# Reshaping a minibinder's interface with a Metabacillus iron-sulfur cluster biosynthesis protein

The binder covers two neighbouring stretches of its target, an iron-sulfur cluster biosynthesis family protein from Metabacillus. One is a loop bearing hydrophobic and acidic side chains. The other, near the C-terminus, consists of short strands and largely polar loops.

Target sequence: MIQLTESAKKRLEEAPEGTVYTIPFDPGSCDIVNNVYEIKGIPDRELEEREKKLLAEGIEFIVDRNFDENFDGELVIDYSSNHLVLRNKNQIFNSRVRLSIEK

The starting minibinder, 91 residues long: SEQEEKALIAQVVDETAAHEAQMAPLPRGVTTFEINGEIQVQIAKDGELYNLHFRVKTKRLETILYKYLLDIFEGSEKKGFHVRSIKIDLQ

Predicted structure:
Amino acid sequence: MIQLTESAKKRLEEAPEGTVYTIPFDPGSCDIVNNVYEIKGIPDRELEEREKKLLAEGIEFIVDRNFDENFDGELVIDYSSNHLVLRNKNQIFNSRVRLSIEK
Amino acid sequence: SEQEEKALIAQVVDETAAHEAQMAPLPRGVTTFEINGEIQVQIAKDGELYNLHFRVKTKRLETILYKYLLDIFEGSEKKGFHVRSIKIDLQ
């Protein structure tokens, strides 16, 4: 389940119409103690075999089938201090996400 | 008690910040230490950002750290150390 704070919803709604969001693993984070996740806006597309679509507050997300395991079934997306924040009750996955939007 | 929990969190923040400060001159690094013989802390510095991983021996400690997750985050930030991620695991 994905939950958006009001500030995160407003930030994600600023993207061009038809934008969907992915939550990729940062490949550079393999050198650190925790996996680090980012968020990326992309044009809508057909799902790949291992993907599913989630809807939160009218915002569409394309995620990997491992999403529930990776985030313990709960992801909160917040917006604070000019960054998106990916967290849940138990972890901060990335407190300093800068949103990127692919055309 | 809540007071004992807050004293533990203050200790966690203070000891973590001391290690973050030792790492501050380095562009990258990893250090590991223990608090009270029961909380293992790993800190990975990546540029100006710190990543924290706590491994605890008991469910009670895990619950306490979950409860005060944002306080731990804010404690390091107030001392000038930018925390990008925090993970908490039971050993």

All structures and outcomes here are computed rather than measured, with each effect on binding inferred from a predicted complex. Every mutant is built on the best design so far, called the template, and compared with it. Mutations are always in the binder, and target residues are labelled as such.

## 1. Asn51→Glu and Lys87→Leu

Per the model, Asn51→Glu with Lys87→Leu probably lowers affinity sharply. In the template, Asn51 on strand 3 rests against target Ile32, and Lys87 on strand 4 against target Gln91. The mutant cannot be placed reliably on the target, so its contacts are unknown and neither mutation can be singled out. The starting design remains the template.

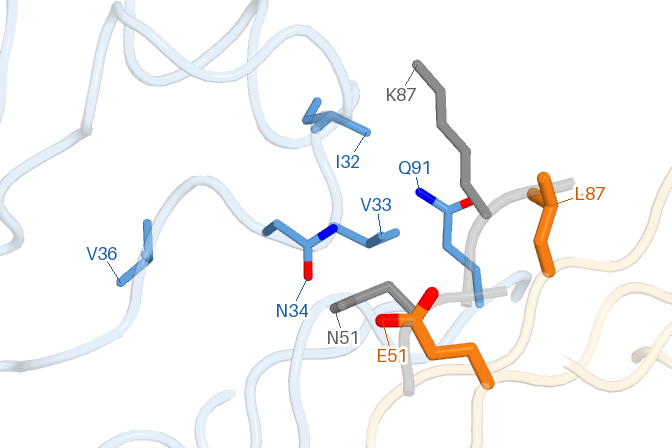
Asn51→Glu and Lys87→Leu, with old side chains in gray, new ones in orange, and target residues including Ile32 and Gln91 in blue. In every panel, a dashed line is a polar contact in that particular model; the discussion ignores those that don't recur across predictions.

## 2. Leu52→Phe and Arg84→Lys

My guess from the prediction is that Leu52→Phe with Arg84→Lys weakens binding. Position 52 keeps its backbone hydrogen bond to target Asn34. Lys84, like the arginine, lies against target Val36 and Asn94 and bonds to the backbone of target Ser95. Leu49 even gains contact with target Arg96, so the contacts do not explain the loss. Neither mutation is kept.

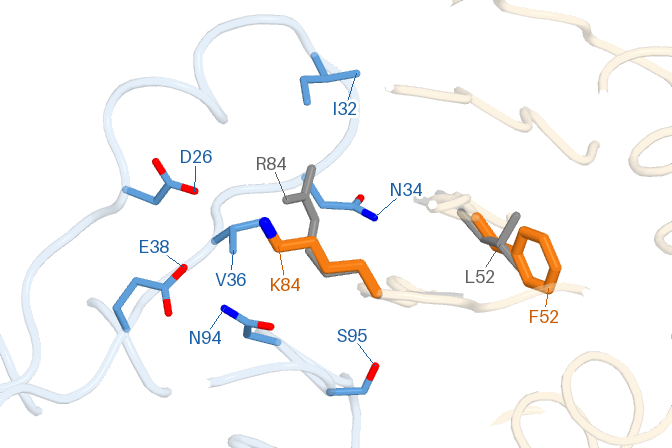
Leu52→Phe and Arg84→Lys with target Asn34, Val36, Asn94 and Ser95.

## 3. Leu70→Ile and Glu77→Lys

Put simply, Leu70→Ile with Glu77→Lys is predicted to make the binder stick less tightly. On helix 2, Glu77 forms a salt bridge with target Arg96 and Leu70 grazes target Ile92, while neither replacement holds a lasting contact. His82 also lets go of target Arg96, and Lys87 of target Gln91. Placing a positive charge near an arginine plausibly contributes, and the pair is dropped.

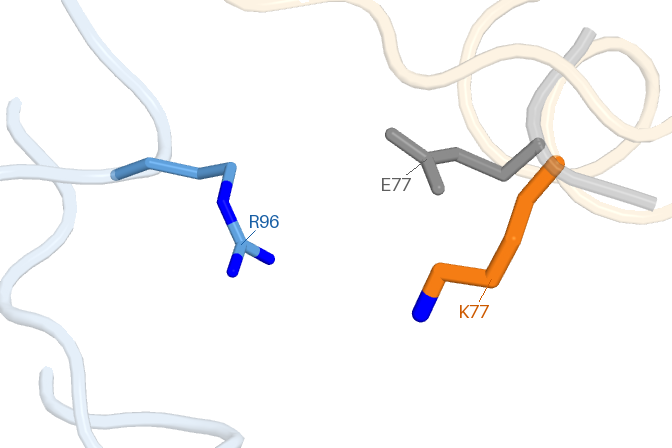
Glu77→Lys with target Arg96.

## 4. Leu49→Gln and Leu69→Ala

As I read the model, Leu49→Gln with Leu69→Ala is a large loss for binding. Leu49 only brushes target Arg96, but Leu69 on helix 2 nestles against target Asn90, Gln91 and Ile92. Alanine is probably too short to fill that space, although the mutant yields no dependable complex in which to check. The template stays.

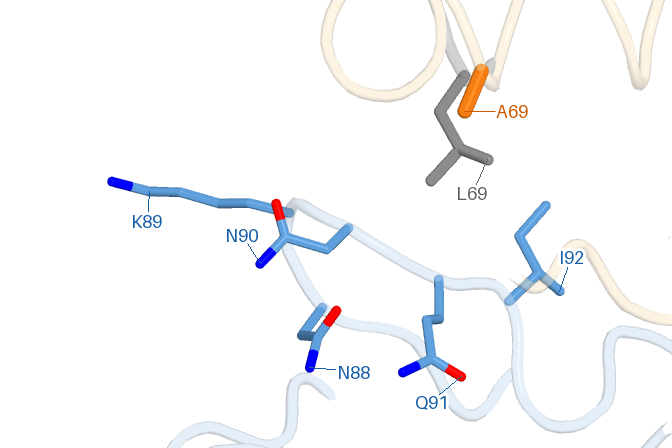
Leu69→Ala laid onto the template's pose, with target Asn90, Gln91 and Ile92.

## 5. Arg28→Glu and Ile88→Phe

When Arg28→Glu and Ile88→Phe enter the template, predicted binding is essentially unchanged. The charge reversal on strand 1 removes a salt bridge to target Asp31, while Phe88 settles against target Asn90, which isoleucine hardly reaches. The two effects may cancel, or both may be small. The pair is not carried forward.

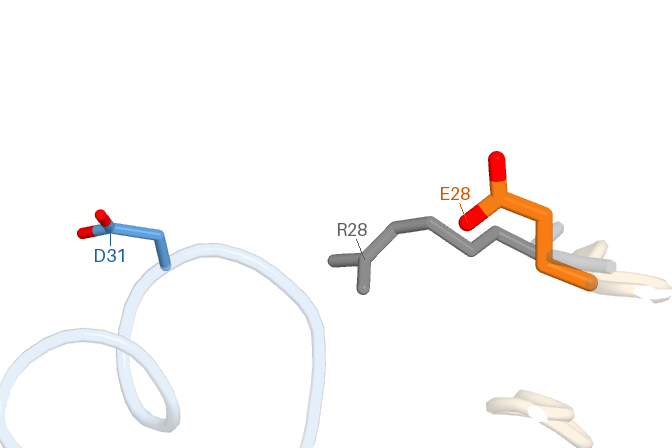
Arg28→Glu with target Asp31.

## 6. Phe73→Leu and Lys87→Gln

In this binder, Phe73→Leu and Lys87→Gln greatly impair modelled binding. Leu73 still meets target Ile92 and Ser95, perhaps less snugly than a flat ring does. Gln87 only skims target Asn34 and Gln91, whereas lysine leans on the latter, and Arg28 loses its salt bridge to target Asp31. New contacts from Val30 and Gln42 to target Ile32 apparently cannot compensate, so the template stands.

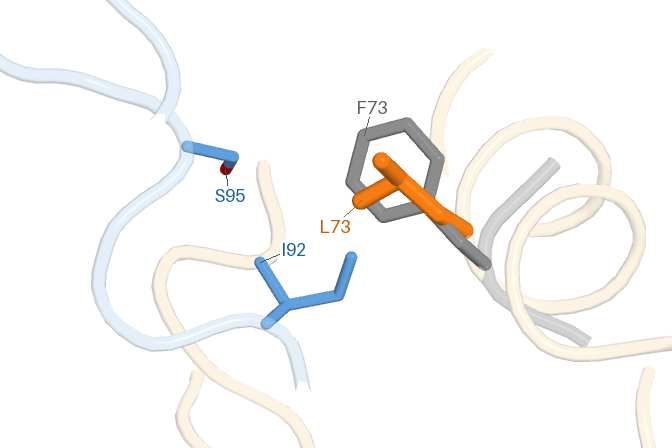
Phe73→Leu with target Ile92 and Ser95.

## 7. Gln40→Leu and Tyr66→Arg

Per the model, Gln40→Leu with Tyr66→Arg probably boosts affinity. Position 40 on strand 2 makes no persistent target contact in either form, and Arg66 on helix 2 lies against target Asn90 as tyrosine does. Lys87 loses its contact with target Gln91. Nothing in these contacts accounts for the gain, but both mutations pass into the new template.

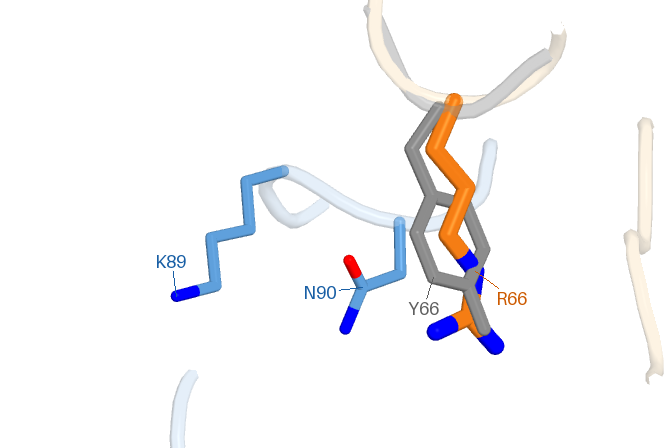
Tyr66→Arg with target Lys89 and Asn90.

## 8. Arg28→Lys and Ala44→Phe

My expectation from the model is that Arg28→Lys with Ala44→Phe strengthens binding. Position 44 on strand 2 touches target Ile32 and Val33 before and after, but a phenyl ring can presumably bury more of this hydrophobic pair than a methyl group. Lys28 gives up what is by now a faint contact with target Asp31.

Elsewhere, Arg84 gains a salt bridge to target Asp26, and Lys87 meets target Asn34. Gln42 leaves target Val33, while Glu77 and His82 lose their polar bonds to target Arg96. This mutant becomes the template.

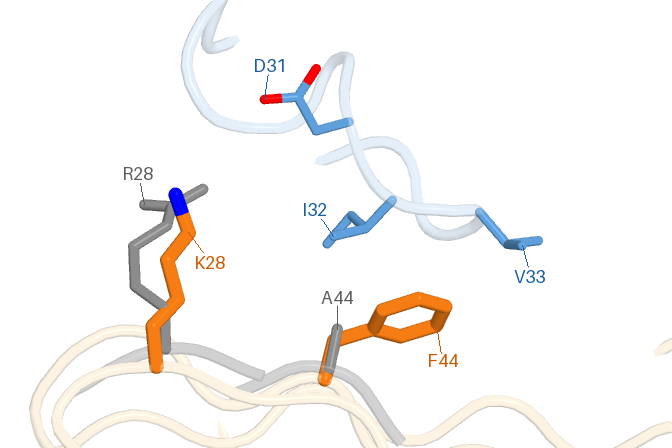
Arg28→Lys and Ala44→Phe with target Asp31, Ile32 and Val33.

## 9. Arg66→Tyr and His82→Tyr

In short, Arg66→Tyr with His82→Tyr is expected to make the binder stick far less tightly. In the template, Arg66 contacts target Asn90 and His82 grazes target Arg96, but no trustworthy arrangement emerges for the mutant. The starting design accommodates Tyr66, which casts some suspicion on Tyr82 or on the combination. Both mutations are discarded.

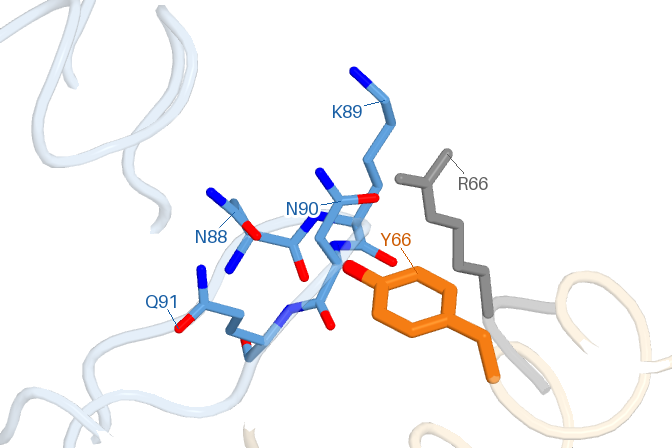
Arg66→Tyr laid onto the template's pose, with target Lys89, Asn90 and Gln91.

## 10. Phe44→Ala and Asn51→Asp

The way I see it, Phe44→Ala with Asn51→Asp is a predicted loss for binding. Both positions release target Ile32: Ala44 reaches only target Val33, and Asp51 just skims target Val33, Asn34 and Val36. The Arg84 salt bridge and Lys87 contact gained in mutant 8 also vanish. This suggests that covering the target's hydrophobic loop matters, and the template keeps Phe44 and Asn51.

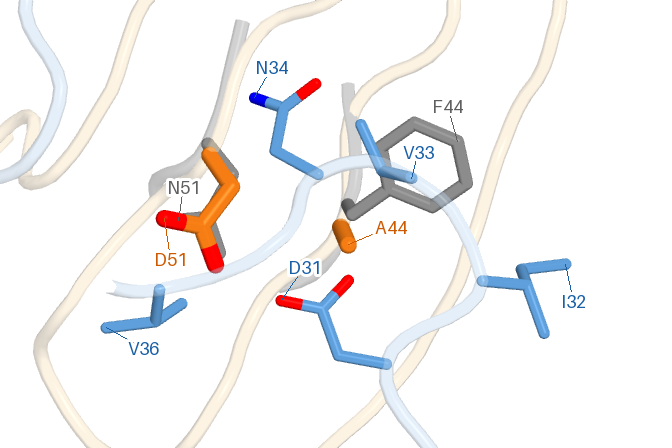
Phe44→Ala and Asn51→Asp with target Ile32, Val33, Asn34 and Val36.

## 11. Leu70→Gln and Ile88→Gly

When Leu70→Gln and Ile88→Gly are introduced into the template, computed binding is severely weakened. Beforehand, Leu70 rests on target Arg87 and Ile88 lightly touches target Asn90. Afterwards, the binder's placement is uncertain. Glutamine sacrifices hydrophobic surface and glycine tends to loosen strands, so the binder's own fold may suffer. Neither is retained.

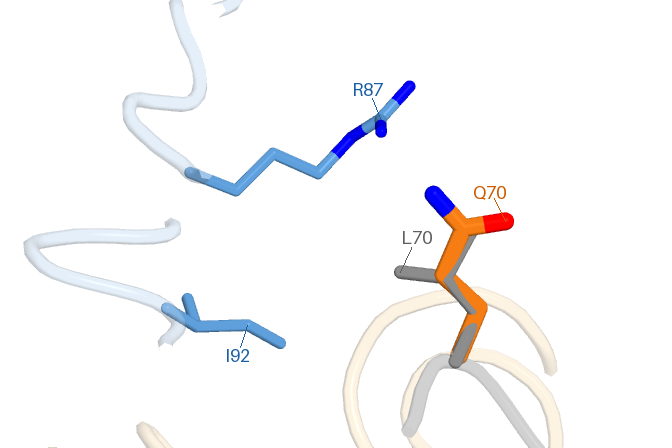
Leu70→Gln laid onto the template's pose, with target Arg87 and Ile92.

## 12. Asn51→Gly and Leu69→Ala

Introduced together, Asn51→Gly and Leu69→Ala strongly impair predicted binding. Gly51 keeps only a trace of the contact with target Ile32, and Ala69 loses target Ile92 while scarcely reaching target Gln91. The binder shifts, gaining some contacts but breaking the Leu52 hydrogen bond to target Asn34 and the Arg84 salt bridge to target Asp26. The original side chains may help seat the binder, and both stay.

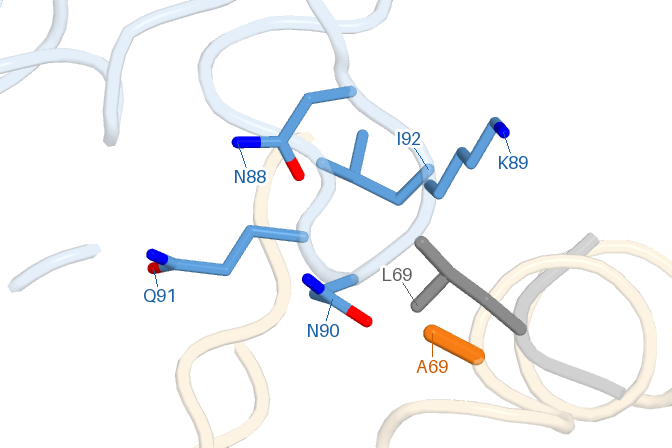
Leu69→Ala with target Asn90, Gln91 and Ile92.

## 13. Leu69→Met and Phe73→Asn

According to the model, Leu69→Met with Phe73→Asn probably lowers affinity a great deal. Met69 keeps leucine's contacts with target Gln91 and Ile92 and adds target Asn90. Asn73 holds target Ile92 but loses target Ser95, possibly for want of a ring. Arg84 loses its salt bridge to target Asp26, although Glu77 and His82 regain their bonds to target Arg96. The template is unchanged.

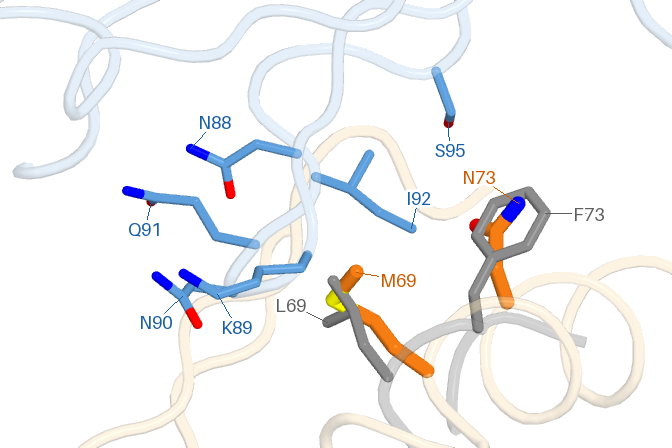
Leu69→Met and Phe73→Asn with target Asn90, Gln91, Ile92 and Ser95.

## 14. Ile86→Phe and Ile88→Phe

Going by the prediction, my guess is that Ile86→Phe with Ile88→Phe weakens binding greatly. Phe86 preserves both the backbone hydrogen bond and the packing with target Ile92, and Phe88 firms up the contact with target Asn90, so the contacts offer no explanation. Since mutant 5 tolerates Phe88, a ring at 86, or two on one strand, may crowd the structure. The pair is set aside.

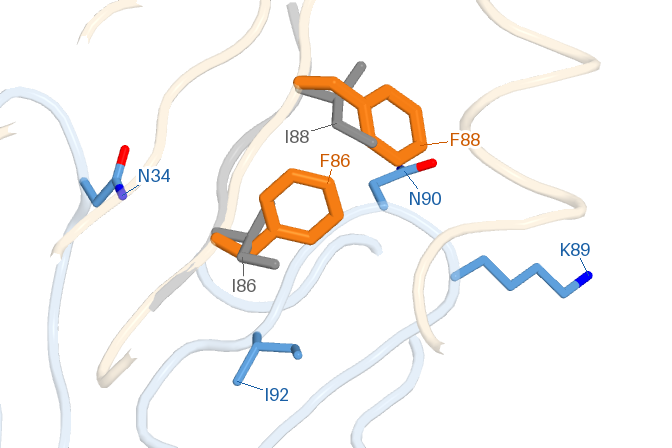
Ile86→Phe and Ile88→Phe with target Asn90 and Ile92.

## 15. Leu69→Phe and Arg84→Gln

Put simply, Leu69→Phe with Arg84→Gln makes the modelled binder stick much less tightly. Phe69 extends leucine's contacts to target Lys89 and Asn90, though touching more residues need not mean fitting better. Gln84 retains arginine's packing and backbone bond but, being neutral, cannot form the salt bridge to target Asp26. Either the extra bulk or the missing charge could be responsible, and neither mutation is kept.

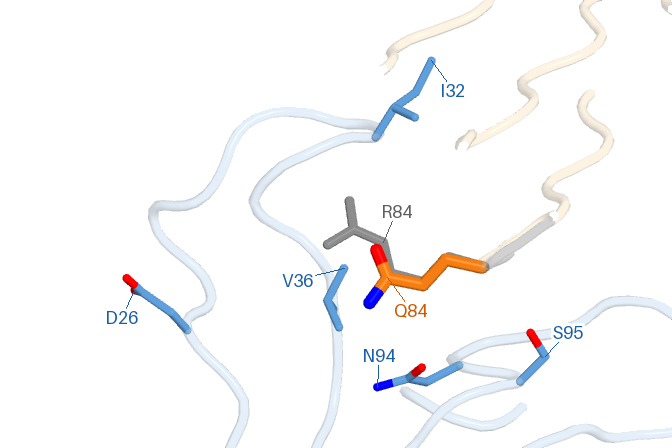
Arg84→Gln with target Asp26, Val36, Asn94 and Ser95.

## 16. Ser85→Asp and Lys87→Leu

To my eye, Ser85→Asp with Lys87→Leu is a heavy loss for predicted binding. In the template, Ser85 hydrogen-bonds to target Asn34, and Lys87 lies against target Asn34 and Gln91. The mutant has no credible docked position. Leu87 also appears in mutant 1 with the same result, which makes it suspect without isolating it. The template stays.

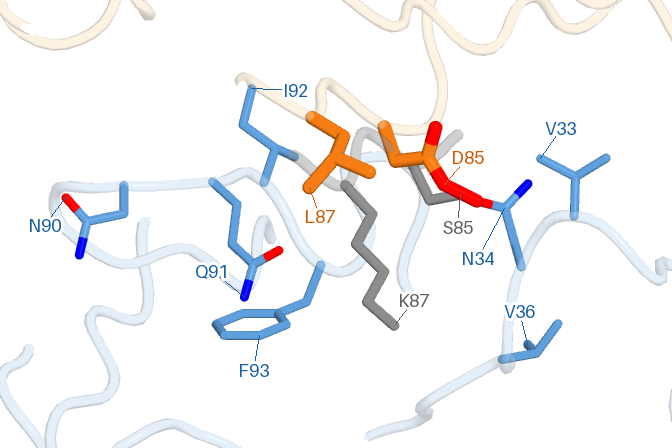
Ser85→Asp and Lys87→Leu with target Asn34, Gln91 and Phe93.

## 17. Phe73→Tyr and Ile88→Glu

When the template receives Phe73→Tyr and Ile88→Glu, binding is predicted to weaken drastically. Phe73 sits against target Ile92 and Ser95, and Ile88 brushes target Asn90, but the mutant's complex is too uncertain to interpret. The added hydroxyl may lack room, or a charge may be unwelcome at 88. Both mutations are dropped.

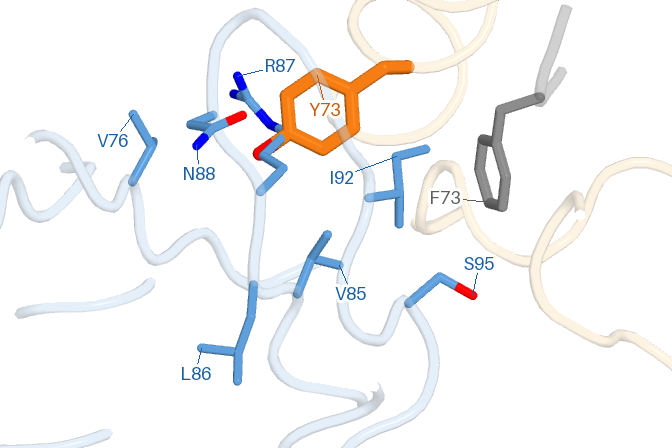
Phe73→Tyr laid onto the template's pose, with target Arg87, Ile92 and Ser95.

## 18. Glu62→Gln and Phe73→His

When introduced into this binder, Glu62→Gln and Phe73→His improve computed binding. Position 62 makes no lasting target contact either way. His73 keeps phenylalanine's packing against target Ile92 and Ser95 and adds a hydrogen bond to that serine. A compact polar ring seems to suit this partly hydrophobic, partly polar spot, though removing the charge at 62 may also help. Both mutations are kept.

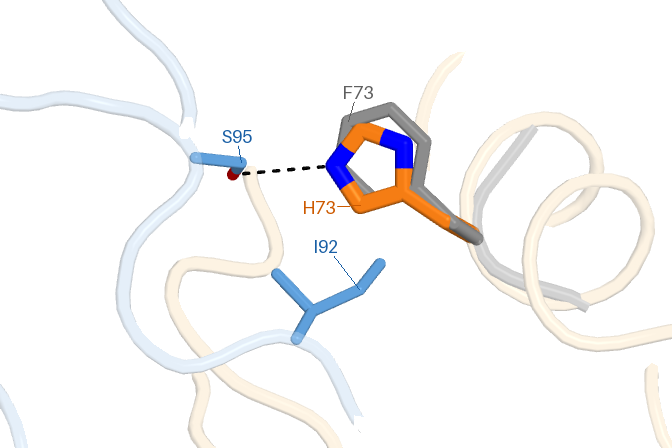
Phe73→His with target Ile92 and Ser95.

## What this target wants from a binder

Mutant 18 is the best design overall, with predicted binding far better than at the start. It carries Arg28→Lys, Gln40→Leu, Ala44→Phe, Glu62→Gln, Tyr66→Arg and Phe73→His.

Final sequence: SEQEEKALIAQVVDETAAHEAQMAPLPKGVTTFEINGEILVQIFKDGELYNLHFRVKTKRLQTILRKYLLDIHEGSEKKGFHVRSIKIDLQ

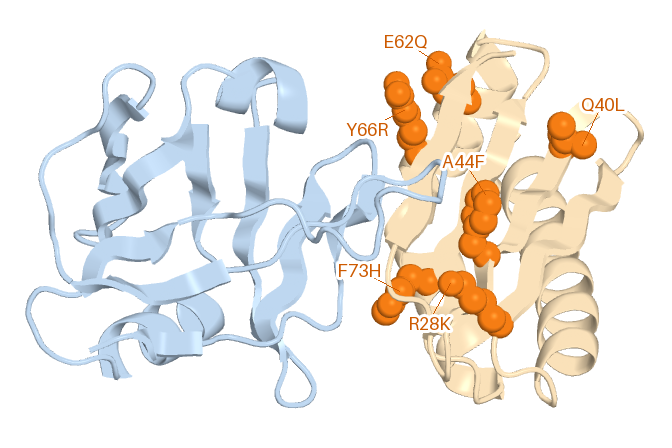
The final complex, with the target pale blue, the binder pale orange, and side chains that differ from the start as orange spheres.

Because the mutations come in pairs, preferences at single positions are inferences. The predictions favor a binder anchored by backbone hydrogen bonds: Leu52 to target Asn34, Val83 and Arg84 to target Ser95, and Ile86 to target Ile92. Over target Ile32 and Val33, they favor a large hydrophobic ring at 44, alongside Asn51 and His53. Nearby, they favor arginine at 84 to pair with target Asp26, and a small polar Ser85 and long Lys87 beside target Asn34.

Along helix 2, the preferred set is arginine at 66 against target Asn90, leucine at 69 against target Gln91 and Ile92, leucine at 70 against target Arg87, and histidine at 73 to combine packing with a hydrogen bond. Salt bridges to target Asp31 and Arg96 appear dispensable.

The predictions argue against shrinking or enlarging Leu69, putting acids at 51 or 85, replacing Leu70, Arg84 or Lys87, and adding bulk at 86. They also disfavor designs with lysine at 77, glycine or glutamate at 88, or leucine, asparagine or tyrosine at 73.